A methionine in a helix, just past a loop carrying a pair of aspartates, marked this site on ClpS, the ATP-dependent Clp protease adapter protein from Bacteroidales. The binder was a nanobody, and both chains are numbered sequentially, without an antibody numbering scheme. All structures and outcomes here were model predictions, and experiments might show different effects on binding.

Target sequence: MPTPKTKGGSALKEVIRISLDEPKMFHVILHNDDVTTMEFVVHLLTTVFRKSQPAAQEIMLTVHRKGCATVGTYTYDVAYTRKSKALNMAKNAGYPLKITMEEAN

Starting nanobody: EVQLQASGGGLVQAGGSLRLSCAASRSISSFRAMGWYRQAPGKQRELVASIRRSGSLYYPDSVKGRFAISRDNAENTVYLQMNSLKPEDTAVYYCNTSEMPFVHFWGQGTQVTVSS

This is the structural model for those sequences.
């Protein structure tokens, strides 16, 4: 019986493959508040998060219904960058908008 | 539906003060929040002050310490006291109310012009 390729080598290849092929993904989450305007939120969703108008409307409905909504799911660096850009836009407009990240798994 | 009337704008020299008023057509105690916003030509509308039903206040850094929002529930009126005014405060000022997240009802604006 041919020996399987060494278990250590096979397990290492599998670990490397999993690490390279399945990056951790992060939800970027928009939270409701009483002072940020719909106009600004739609602008933010369509520009920073590149949502279509219908997708932005669906996200807004979810925030009304559930208090928050996932606006996108990205690798860590992309999620962090888009969250940071959105928070800077909100700060420059004077809004206390809350945007968070959480691991998708 | 609510009607809002903003008033009290005008021309003032830098360092001066103005008080804006926003009268509502119904009880303001029922709104989740009321706020003052401003928009200068070519710029996005920005929040300058808000007061929640709880009484919690919020100000962005650009006006903190210079502007004060207050309300009079008996008169159904919200005020914005603006002190130490600067030319960059020149804008149309709007009041609004919020009954749902991100959904606002707006009054007509009042022009504030701060000369140097």
């Amino acid at each position: 019986m041919p020996t399987p390729k060494t278990k250590g080598g096979s397990a290492l290849k599998e670990v490397i493959r999993i690490s390279l092929d399945e990056p951790k993904m992060f939800h970027v989450i928009l939270h409701n508040d009483d002072v940020t305007t719909m106009e600004f939120v739609v602008h933010l969703l369509t520009t920073v998060f590149r949502k279509s108008q219908p997708a932005a409307q669906e996200i807004m409905l979810t925030v009304h219904r559930k208090g928050c909504a996932t606006v996108g799911t990205y690798t860590y660096d992309v999620a962090y960058t888009r969250k940071s850009k959105a928070l800077n836009m909100a700060k420059n407009a004077g809004y206390p908008l809350k945007i968070t990240m959480e691991e998708a798994n | 539906e609510v009607q809002l009337q903003a008033s009290g704008g005008g021309l003032v020299q830098a360092g001066g003060s103005l008080r804006l008023s926003c009268a509502a057509s119904r009880s303001i105690s029922s709104f989740r929040a009321m706020g003052w916003y401003r928009q200068a030509p070519g710029k996005q509308r920005e929040l300058v002050a808000s007061i929640r039903r709880s009484g919690s206040l919020y100000y962005p850094d650009s006006v903190k310490g210079r502007f004060a929002i207050s309300r009079d529930n008996a008169e159904n009126t919200v005020y914005l006291q603006m002190n130490s005014l600067k030319p960059e405060d020149t804008a149309v000022y709007y009041c609004n109310t919020s009954e749902m997240p991100f959904v606002h009802f707006w009054g007509q604006g009042t022009q504030v012009t701060v000369s140097s």

At the start, the binder's F102, in CDR3, lay among target N32, T36, M38, V41, M60, V63 and L97, with a backbone hydrogen bond to M38. Binder R32, in CDR1, formed a salt bridge with target D34, while framework Y37 and L47 lay against target V35 and Y95. Each step changed the incumbent, the best design so far, and was compared with it.

## Step 1: position 104

With H104L, the modelled interface deteriorated. This CDR3 histidine had rested against target V35 and T37, and the variant could not be placed reliably. Leucine can cover a valine but has no polar ring, which may matter beside a loop offering backbone hydrogen bonds.

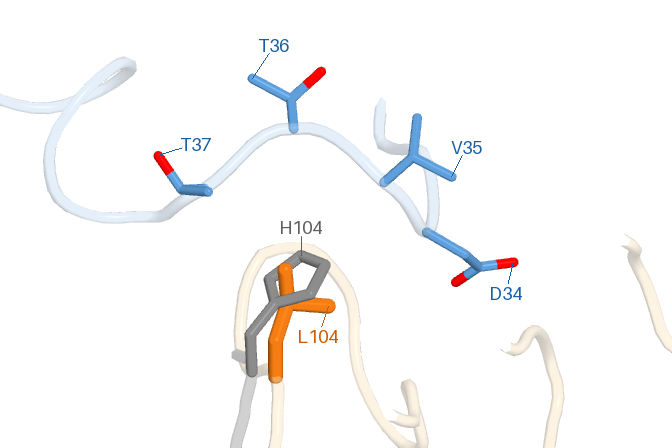
H104L near target D34 to T37, with the old side chain gray, the new one orange and the target's residues blue. Throughout, dashed lines are the polar contacts of just the one model drawn; the text follows the consensus of the predictions, so the two can differ.

## Step 2: positions 32, 98 and 102

R32T/S98L/F102K was computed to be strongly unfavorable, and its placement was uncertain. It removed the salt bridge to target D34 and the hydrogen bond from CDR3 S98 to that residue's backbone, and it offered a charged lysine to a largely hydrophobic pocket. Any of these could have contributed.

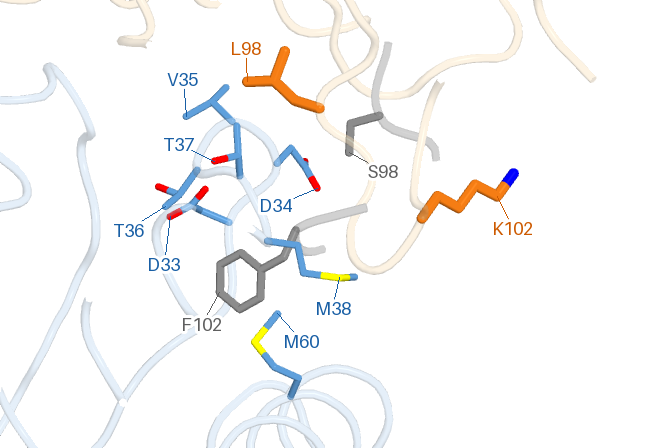
F102K and S98L laid onto the earlier pose, near target D34, M38 and M60.

## Step 3: position 103

V103Y left the modelled interface about as good as before. The CDR3 valine had only grazed target M38, and tyrosine made fuller contact, but the added surface brought no clear benefit. The starting design remained the incumbent.

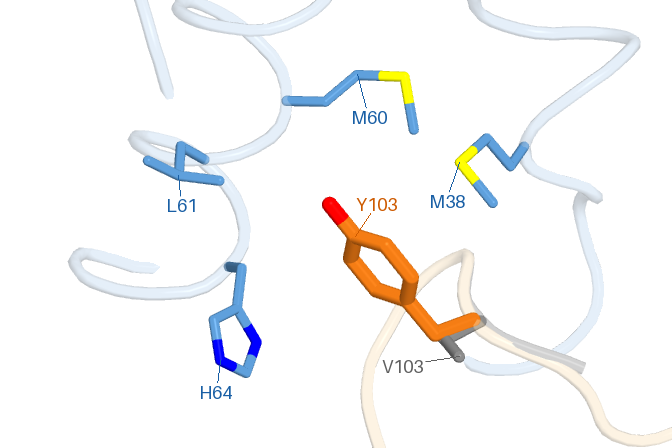
V103Y near target M38, M60, L61 and H64.

## Step 4: positions 32, 58 and 102

The modelled interface deteriorated under R32P/Y58A/F102I, with no dependable pose. Proline gave up the charge facing target D34, and alanine the CDR2 tyrosine that had touched target P96 and hydrogen-bonded to the G94 backbone. Isoleucine kept position 102 hydrophobic but lacked the ring; its own effect could not be separated.

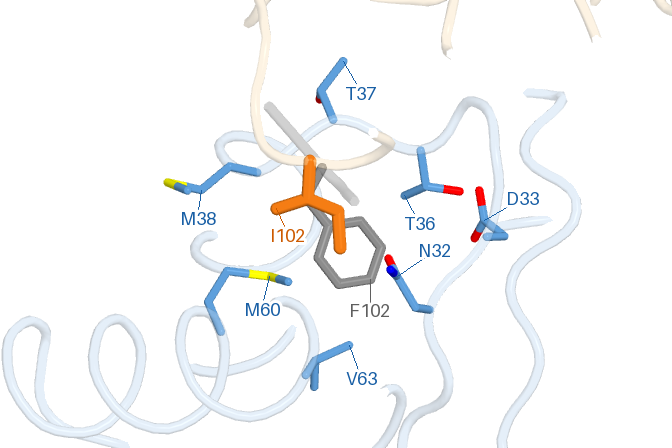
F102I near target T36, M38, M60 and V63.

## Step 5: positions 50, 98 and 101

S50W/S98L/P101Y proved highly unfavorable in the computation. Binder S50, in CDR2, had touched target V35, S98 had bonded to the D34 backbone, and P101, in CDR3, had leaned on target N32. Every replacement was larger, so crowding was plausible, though the variant's pose was too uncertain to show it.

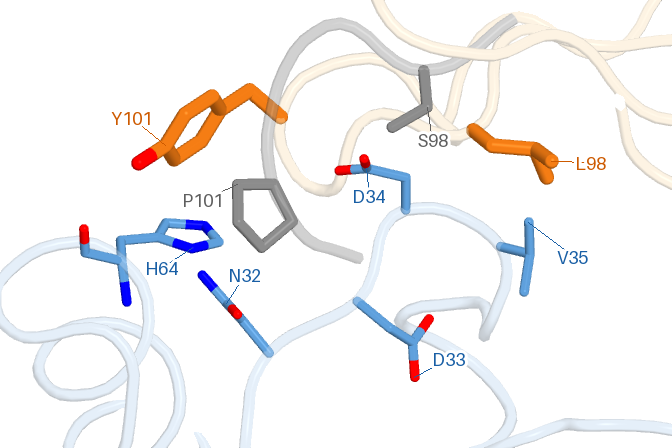
P101Y and S98L laid onto the earlier pose, near target N32, D34 and H64.

## Step 6: positions 33, 102 and 104

After A33V/F102Q/H104T, the modelled interface deteriorated sharply and no trustworthy arrangement emerged. The changes enlarged a CDR1 alanine beside target D34, made the pocket residue polar and shortened the side chain over target V35 and T37. Glutamine seemed ill suited to the pocket's methionines and valines, but was not tested alone.

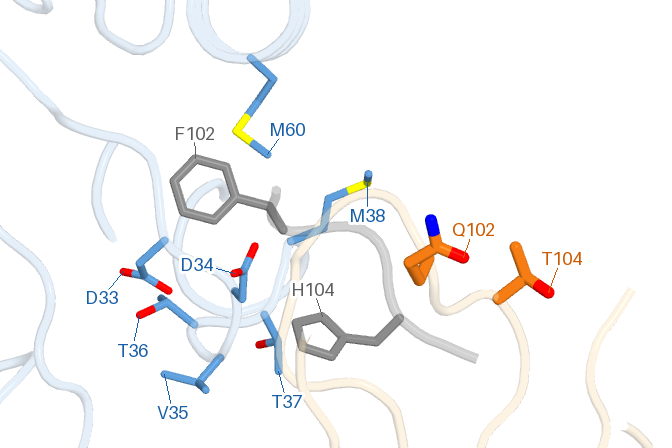
F102Q and H104T laid onto the earlier pose, near target V35, T37, M38 and M60.

## Step 7: position 58

Y58H improved the modelled interface and became the incumbent. Like tyrosine, histidine hydrogen-bonded to the backbone of target G94 and lay against P96. The smaller polar ring may have fitted this loop more comfortably, but the unchanged contacts did not explain the gain.

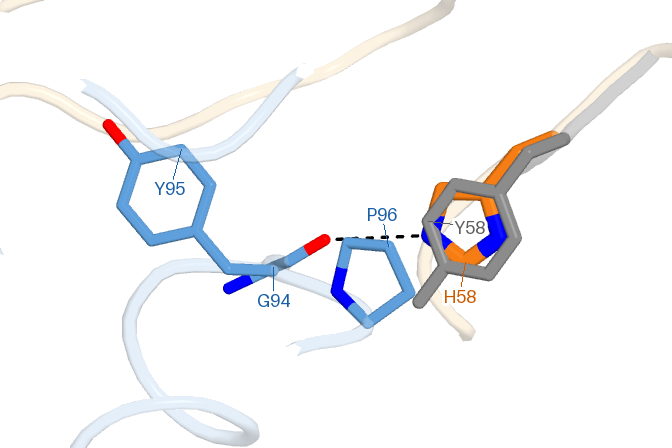
Y58H beside target G94, Y95 and P96.

## Step 8: position 32

On its own, R32N was computed to be unfavorable. Arginine had both lain against target D34 and paired with its charge, whereas the shorter, neutral asparagine hardly reached it. This suggested that the salt bridge contributed to the predicted binding.

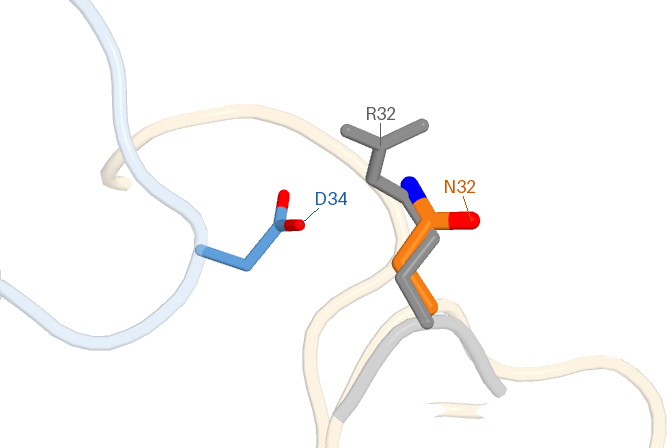
R32N opposite target D34.

## Step 9: positions 56, 98 and 100

S56T/S98A/M100R made no appreciable difference to the modelled interface and was not kept. Position 56, in CDR2, had no stable target contact either way. Alanine 98 traded a hydrogen bond to the target D34 backbone for simple contact, while arginine 100, in CDR3, kept methionine's contact with target H64 and added a hydrogen bond. These effects may have cancelled, or each may have been minor.

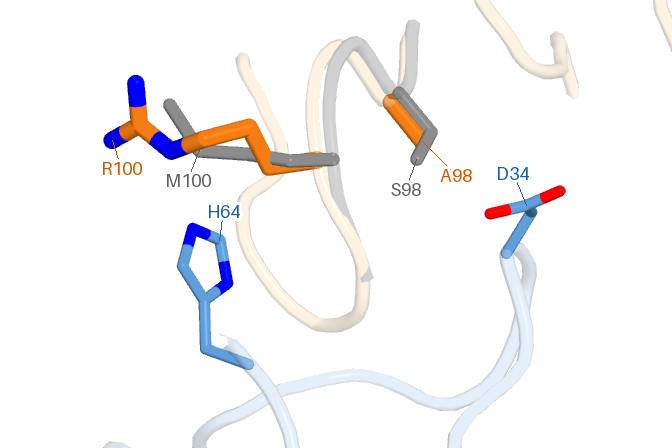
M100R and S98A with target H64 and D34.

## Step 10: position 102

F102S caused the modelled interface to deteriorate. Serine touched only target H64, giving up phenylalanine's pocket contacts and its backbone bond to M38. Binder P101 also left target N32, and binder H104 lost a hydrogen bond to the target T36 backbone. The ring apparently both filled the pocket and held the neighboring CDR3 residues in place.

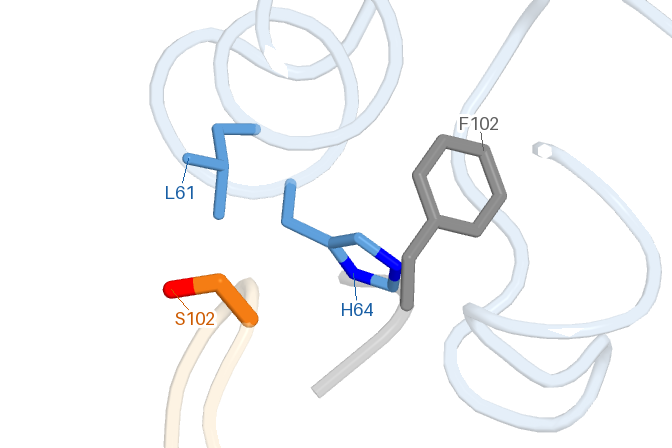
F102S near target L61 and H64, with the old binder laid onto the new pose.

## Step 11: positions 58, 98 and 103

H58N/S98G/V103L was computed to be very unfavorable, leaving the binder's position in doubt. Asparagine removed the ring beside target P96, glycine removed the hydroxyl facing the D34 backbone, and leucine enlarged a residue at the edge of M38. Glycine might also have loosened CDR3, but no single cause could be assigned.

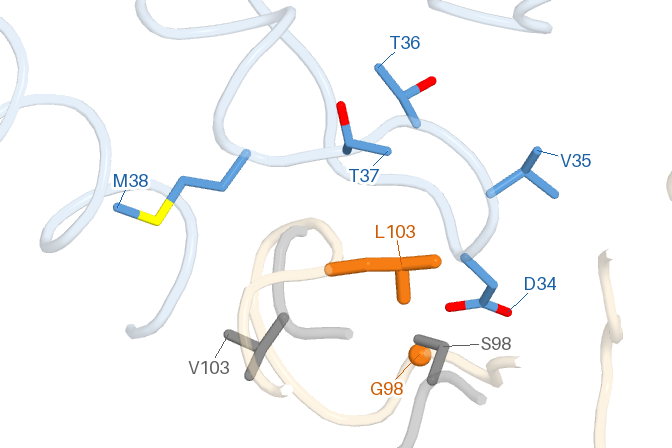
V103L and S98G near the target stretch from D34 to M38.

## Step 12: position 58

With H58W, the modelled interface deteriorated severely. Tryptophan still touched target P96 but lost the hydrogen bond to the G94 backbone. Elsewhere, binder Q44 gained a bond to target H43, and binder H104 switched its bond from the T36 backbone to that of D34. Tyrosine and histidine had both reached G94, so the bulkier ring probably could not present its donor suitably.

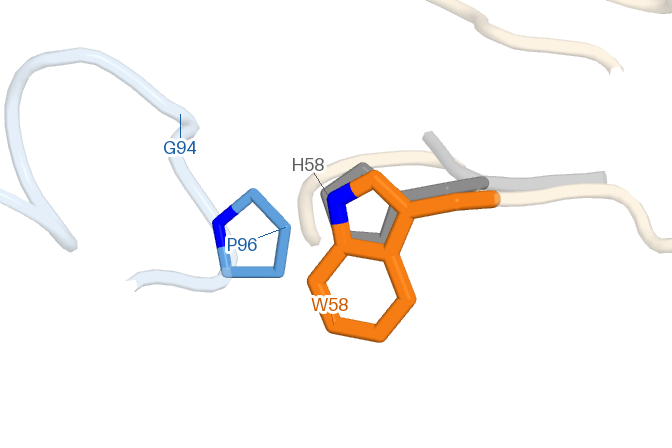
H58W beside target G94 and P96.

## Step 13: positions 98, 101 and 102

S98N/P101L/F102M was markedly unfavorable in the computation and yielded no credible pose. These CDR3 changes enlarged the residues facing target D34 and N32 and put a flexible chain where the rigid ring had met M38. Methionine's hydrophobicity was not enough in this combination.

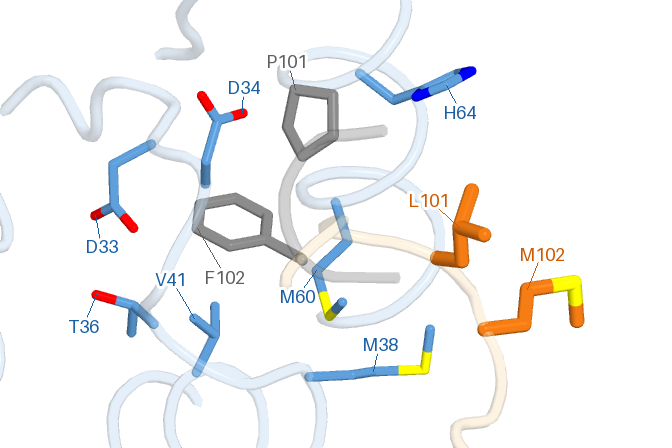
F102M and P101L laid onto the earlier pose, near target M38, V41, M60 and H64.

## Step 14: positions 99, 101 and 103

The modelled interface improved with E99V/P101T/V103Y, and all three changes were carried forward. Proline 101 had only leaned on target N32; threonine hydrogen-bonded to N32 and H64 and also touched V63. Tyrosine 103 lay against target M38 and bonded to Q57, while binder H104 moved its backbone partner from T36 to D34.

Position 99, also in CDR3, made no lasting contact before or after, though losing its negative charge might have helped near an acidic loop. V103Y alone had been neutral in step 3, which made threonine an attractive but unproven explanation.

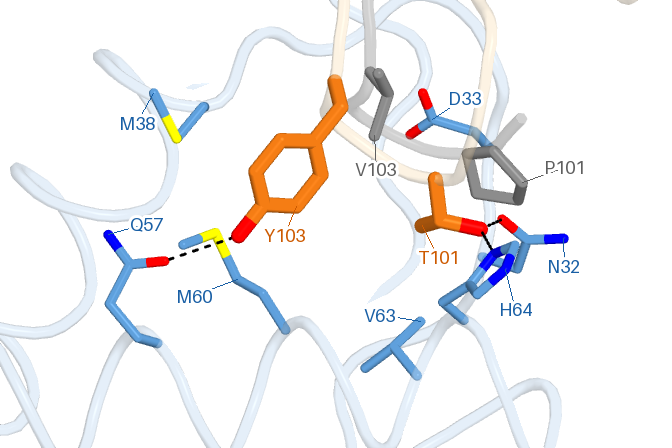
P101T and V103Y with target N32, M38, Q57, V63 and H64.

## Step 15: positions 33, 98 and 100

A33I/S98A/M100R was computed to be favorable and gave the new incumbent. Alanine 33 had by now only brushed target D34, whereas isoleucine lay against both D34 and V35. Alanine 98 gave up serine's bond to the D34 backbone, and arginine 100 kept the contact with target H64. Binder R45 gained a hydrogen bond to target Y95, involving backbone, while binder R32, S50 and H58 lost close packing with D34, V35 and P96, respectively.

S98A and M100R had been part of the neutral step 9, which hinted at a role for isoleucine, but the differing backgrounds left the credit open.

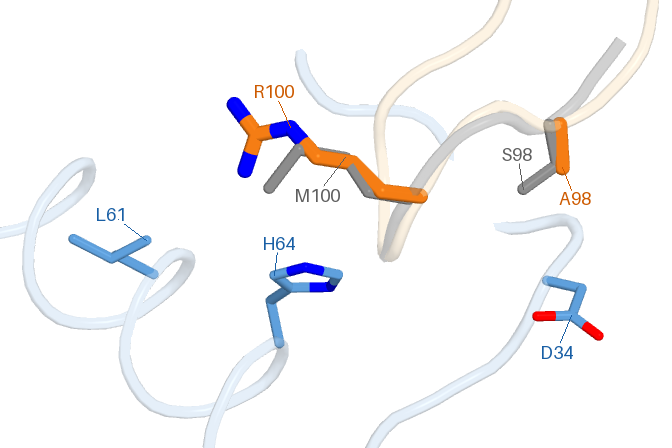
M100R and S98A near target D34, L61 and H64.

## Step 16: position 102

F102N made the modelled interface deteriorate drastically. Phenylalanine's pocket now included target L30, and of that pocket asparagine touched only M38, without the backbone bond. The binder shifted: its R32 lost the salt bridge and its Y37 exchanged a bond to the target V35 backbone for one to Y95. Binder H58 gained contacts with target V35 and G94, to no avail. As with serine, a small polar residue seemed unable to anchor CDR3.

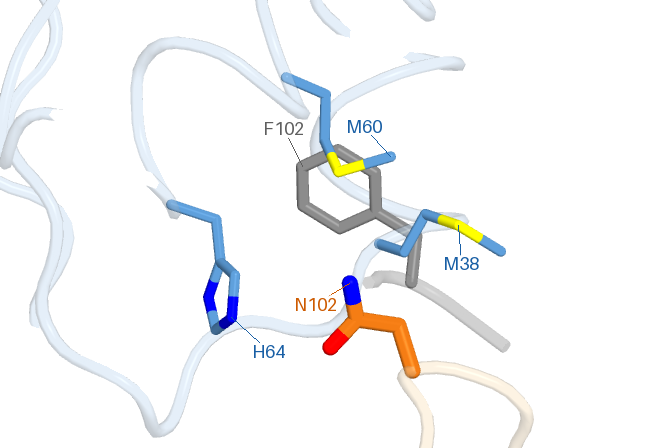
F102N near target M38, M60 and H64, with the old binder laid onto the new pose.

## Step 17: position 33

I33F was computed to be strongly unfavorable. Phenylalanine still touched target D34 and V35, and binder T101 gained a backbone hydrogen bond with H64, but framework L47 and P60 both lost contact with target G94. The larger ring may have levered the framework away from that loop.

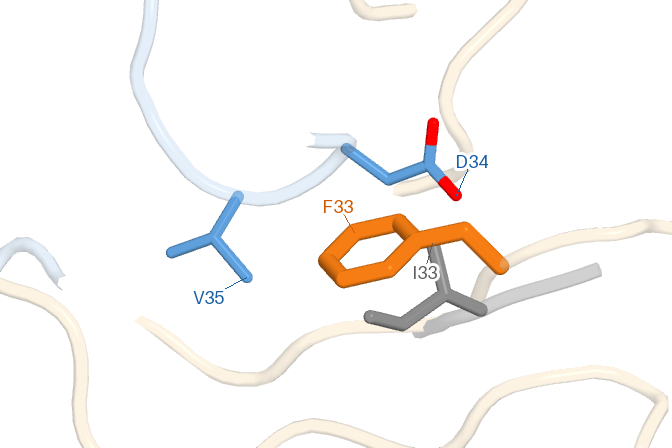
I33F against target D34 and V35.

## Step 18: positions 32, 98 and 102

Under R32L/A98Y/F102I, the modelled interface deteriorated greatly and the binder could not be positioned with confidence. Leucine could not pair with target D34, tyrosine added bulk where alanine had just skimmed that residue, and isoleucine again replaced the pocket ring. The individual costs remained unknown.

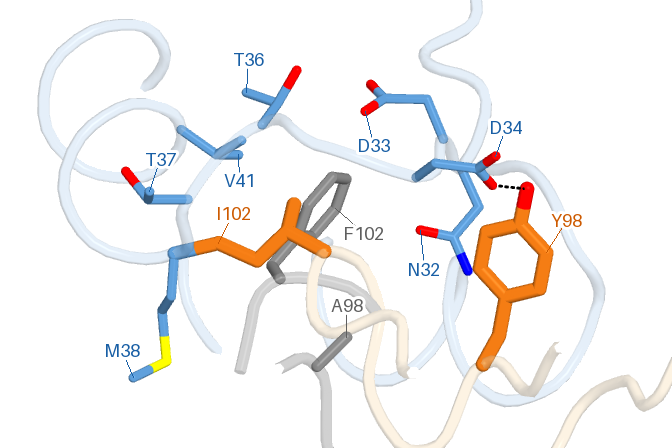
F102I and A98Y near target D34, T36, M38 and V41.

## Step 19: positions 32, 50 and 98

R32K/S50D/A98V came out as heavily unfavorable in the computation, with an unreliable pose. Lysine kept the positive charge facing target D34, but aspartate 50 brought a negative one beside V35, close to the acidic loop, and valine enlarged position 98. Repulsion or crowding was possible, so lysine itself could not be judged.

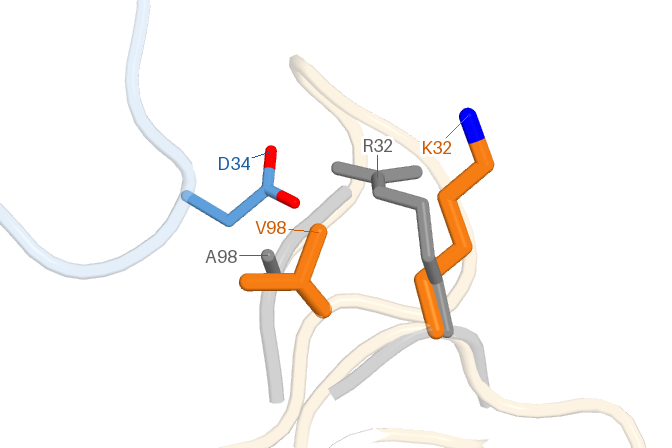
R32K and A98V laid onto the earlier pose, beside target D34.

## The resulting design

The best design overall came from step 15 and carried A33I/Y58H/S98A/E99V/M100R/P101T/V103Y. Its interface was predicted with confidence and was computed to be far more favorable than the starting one.

Final nanobody: EVQLQASGGGLVQAGGSLRLSCAASRSISSFRIMGWYRQAPGKQRELVASIRRSGSLHYPDSVKGRFAISRDNAENTVYLQMNSLKPEDTAVYYCNTAVRTFYHFWGQGTQVTVSS

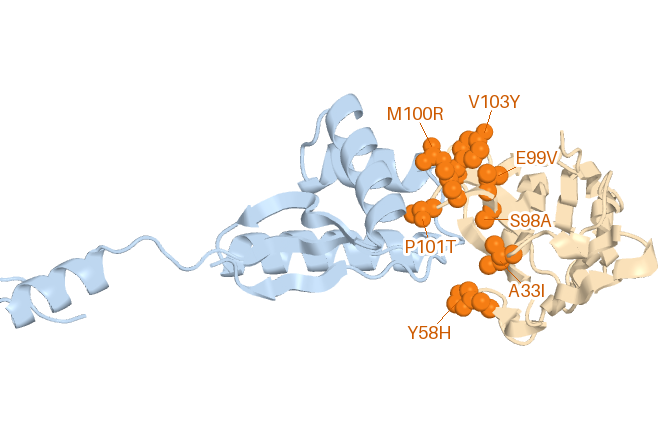
The whole final complex, with the target pale blue, the binder pale orange and the side chains that differ from the start as orange spheres.

## What this target wanted

The predictions favored phenylalanine at binder position 102, filling the pocket of target L30, T36, M38, V41, M60, V63 and L97 and bonding to M38 through the backbone. Small polar replacements were unfavorable alone, and aliphatic ones appeared only in unfavorable combinations. At the pocket's rim, the best model had binder T101 hydrogen-bonded to target N32 and H64, with binder R100 against H64.

Along the target's D34 to T37 loop, the predictions favored arginine at binder position 32, joined in the final model by binder R52 in pairing with D34. They also favored histidine over leucine at 104, isoleucine over phenylalanine at 33, and serine or alanine at 98, where every larger residue belonged to an unfavorable combination.

Near target G94, histidine was the preferred ring at binder position 58, although it made no steady contact in the final model. Framework Y37, L47, P60 and W106 covered target V35, T37, G94 and Y95 and were never varied. The clearest things to avoid, as modelled, were emptying the M38 pocket, removing the positive charge opposite D34, and placing oversized rings at binder positions 33 and 58.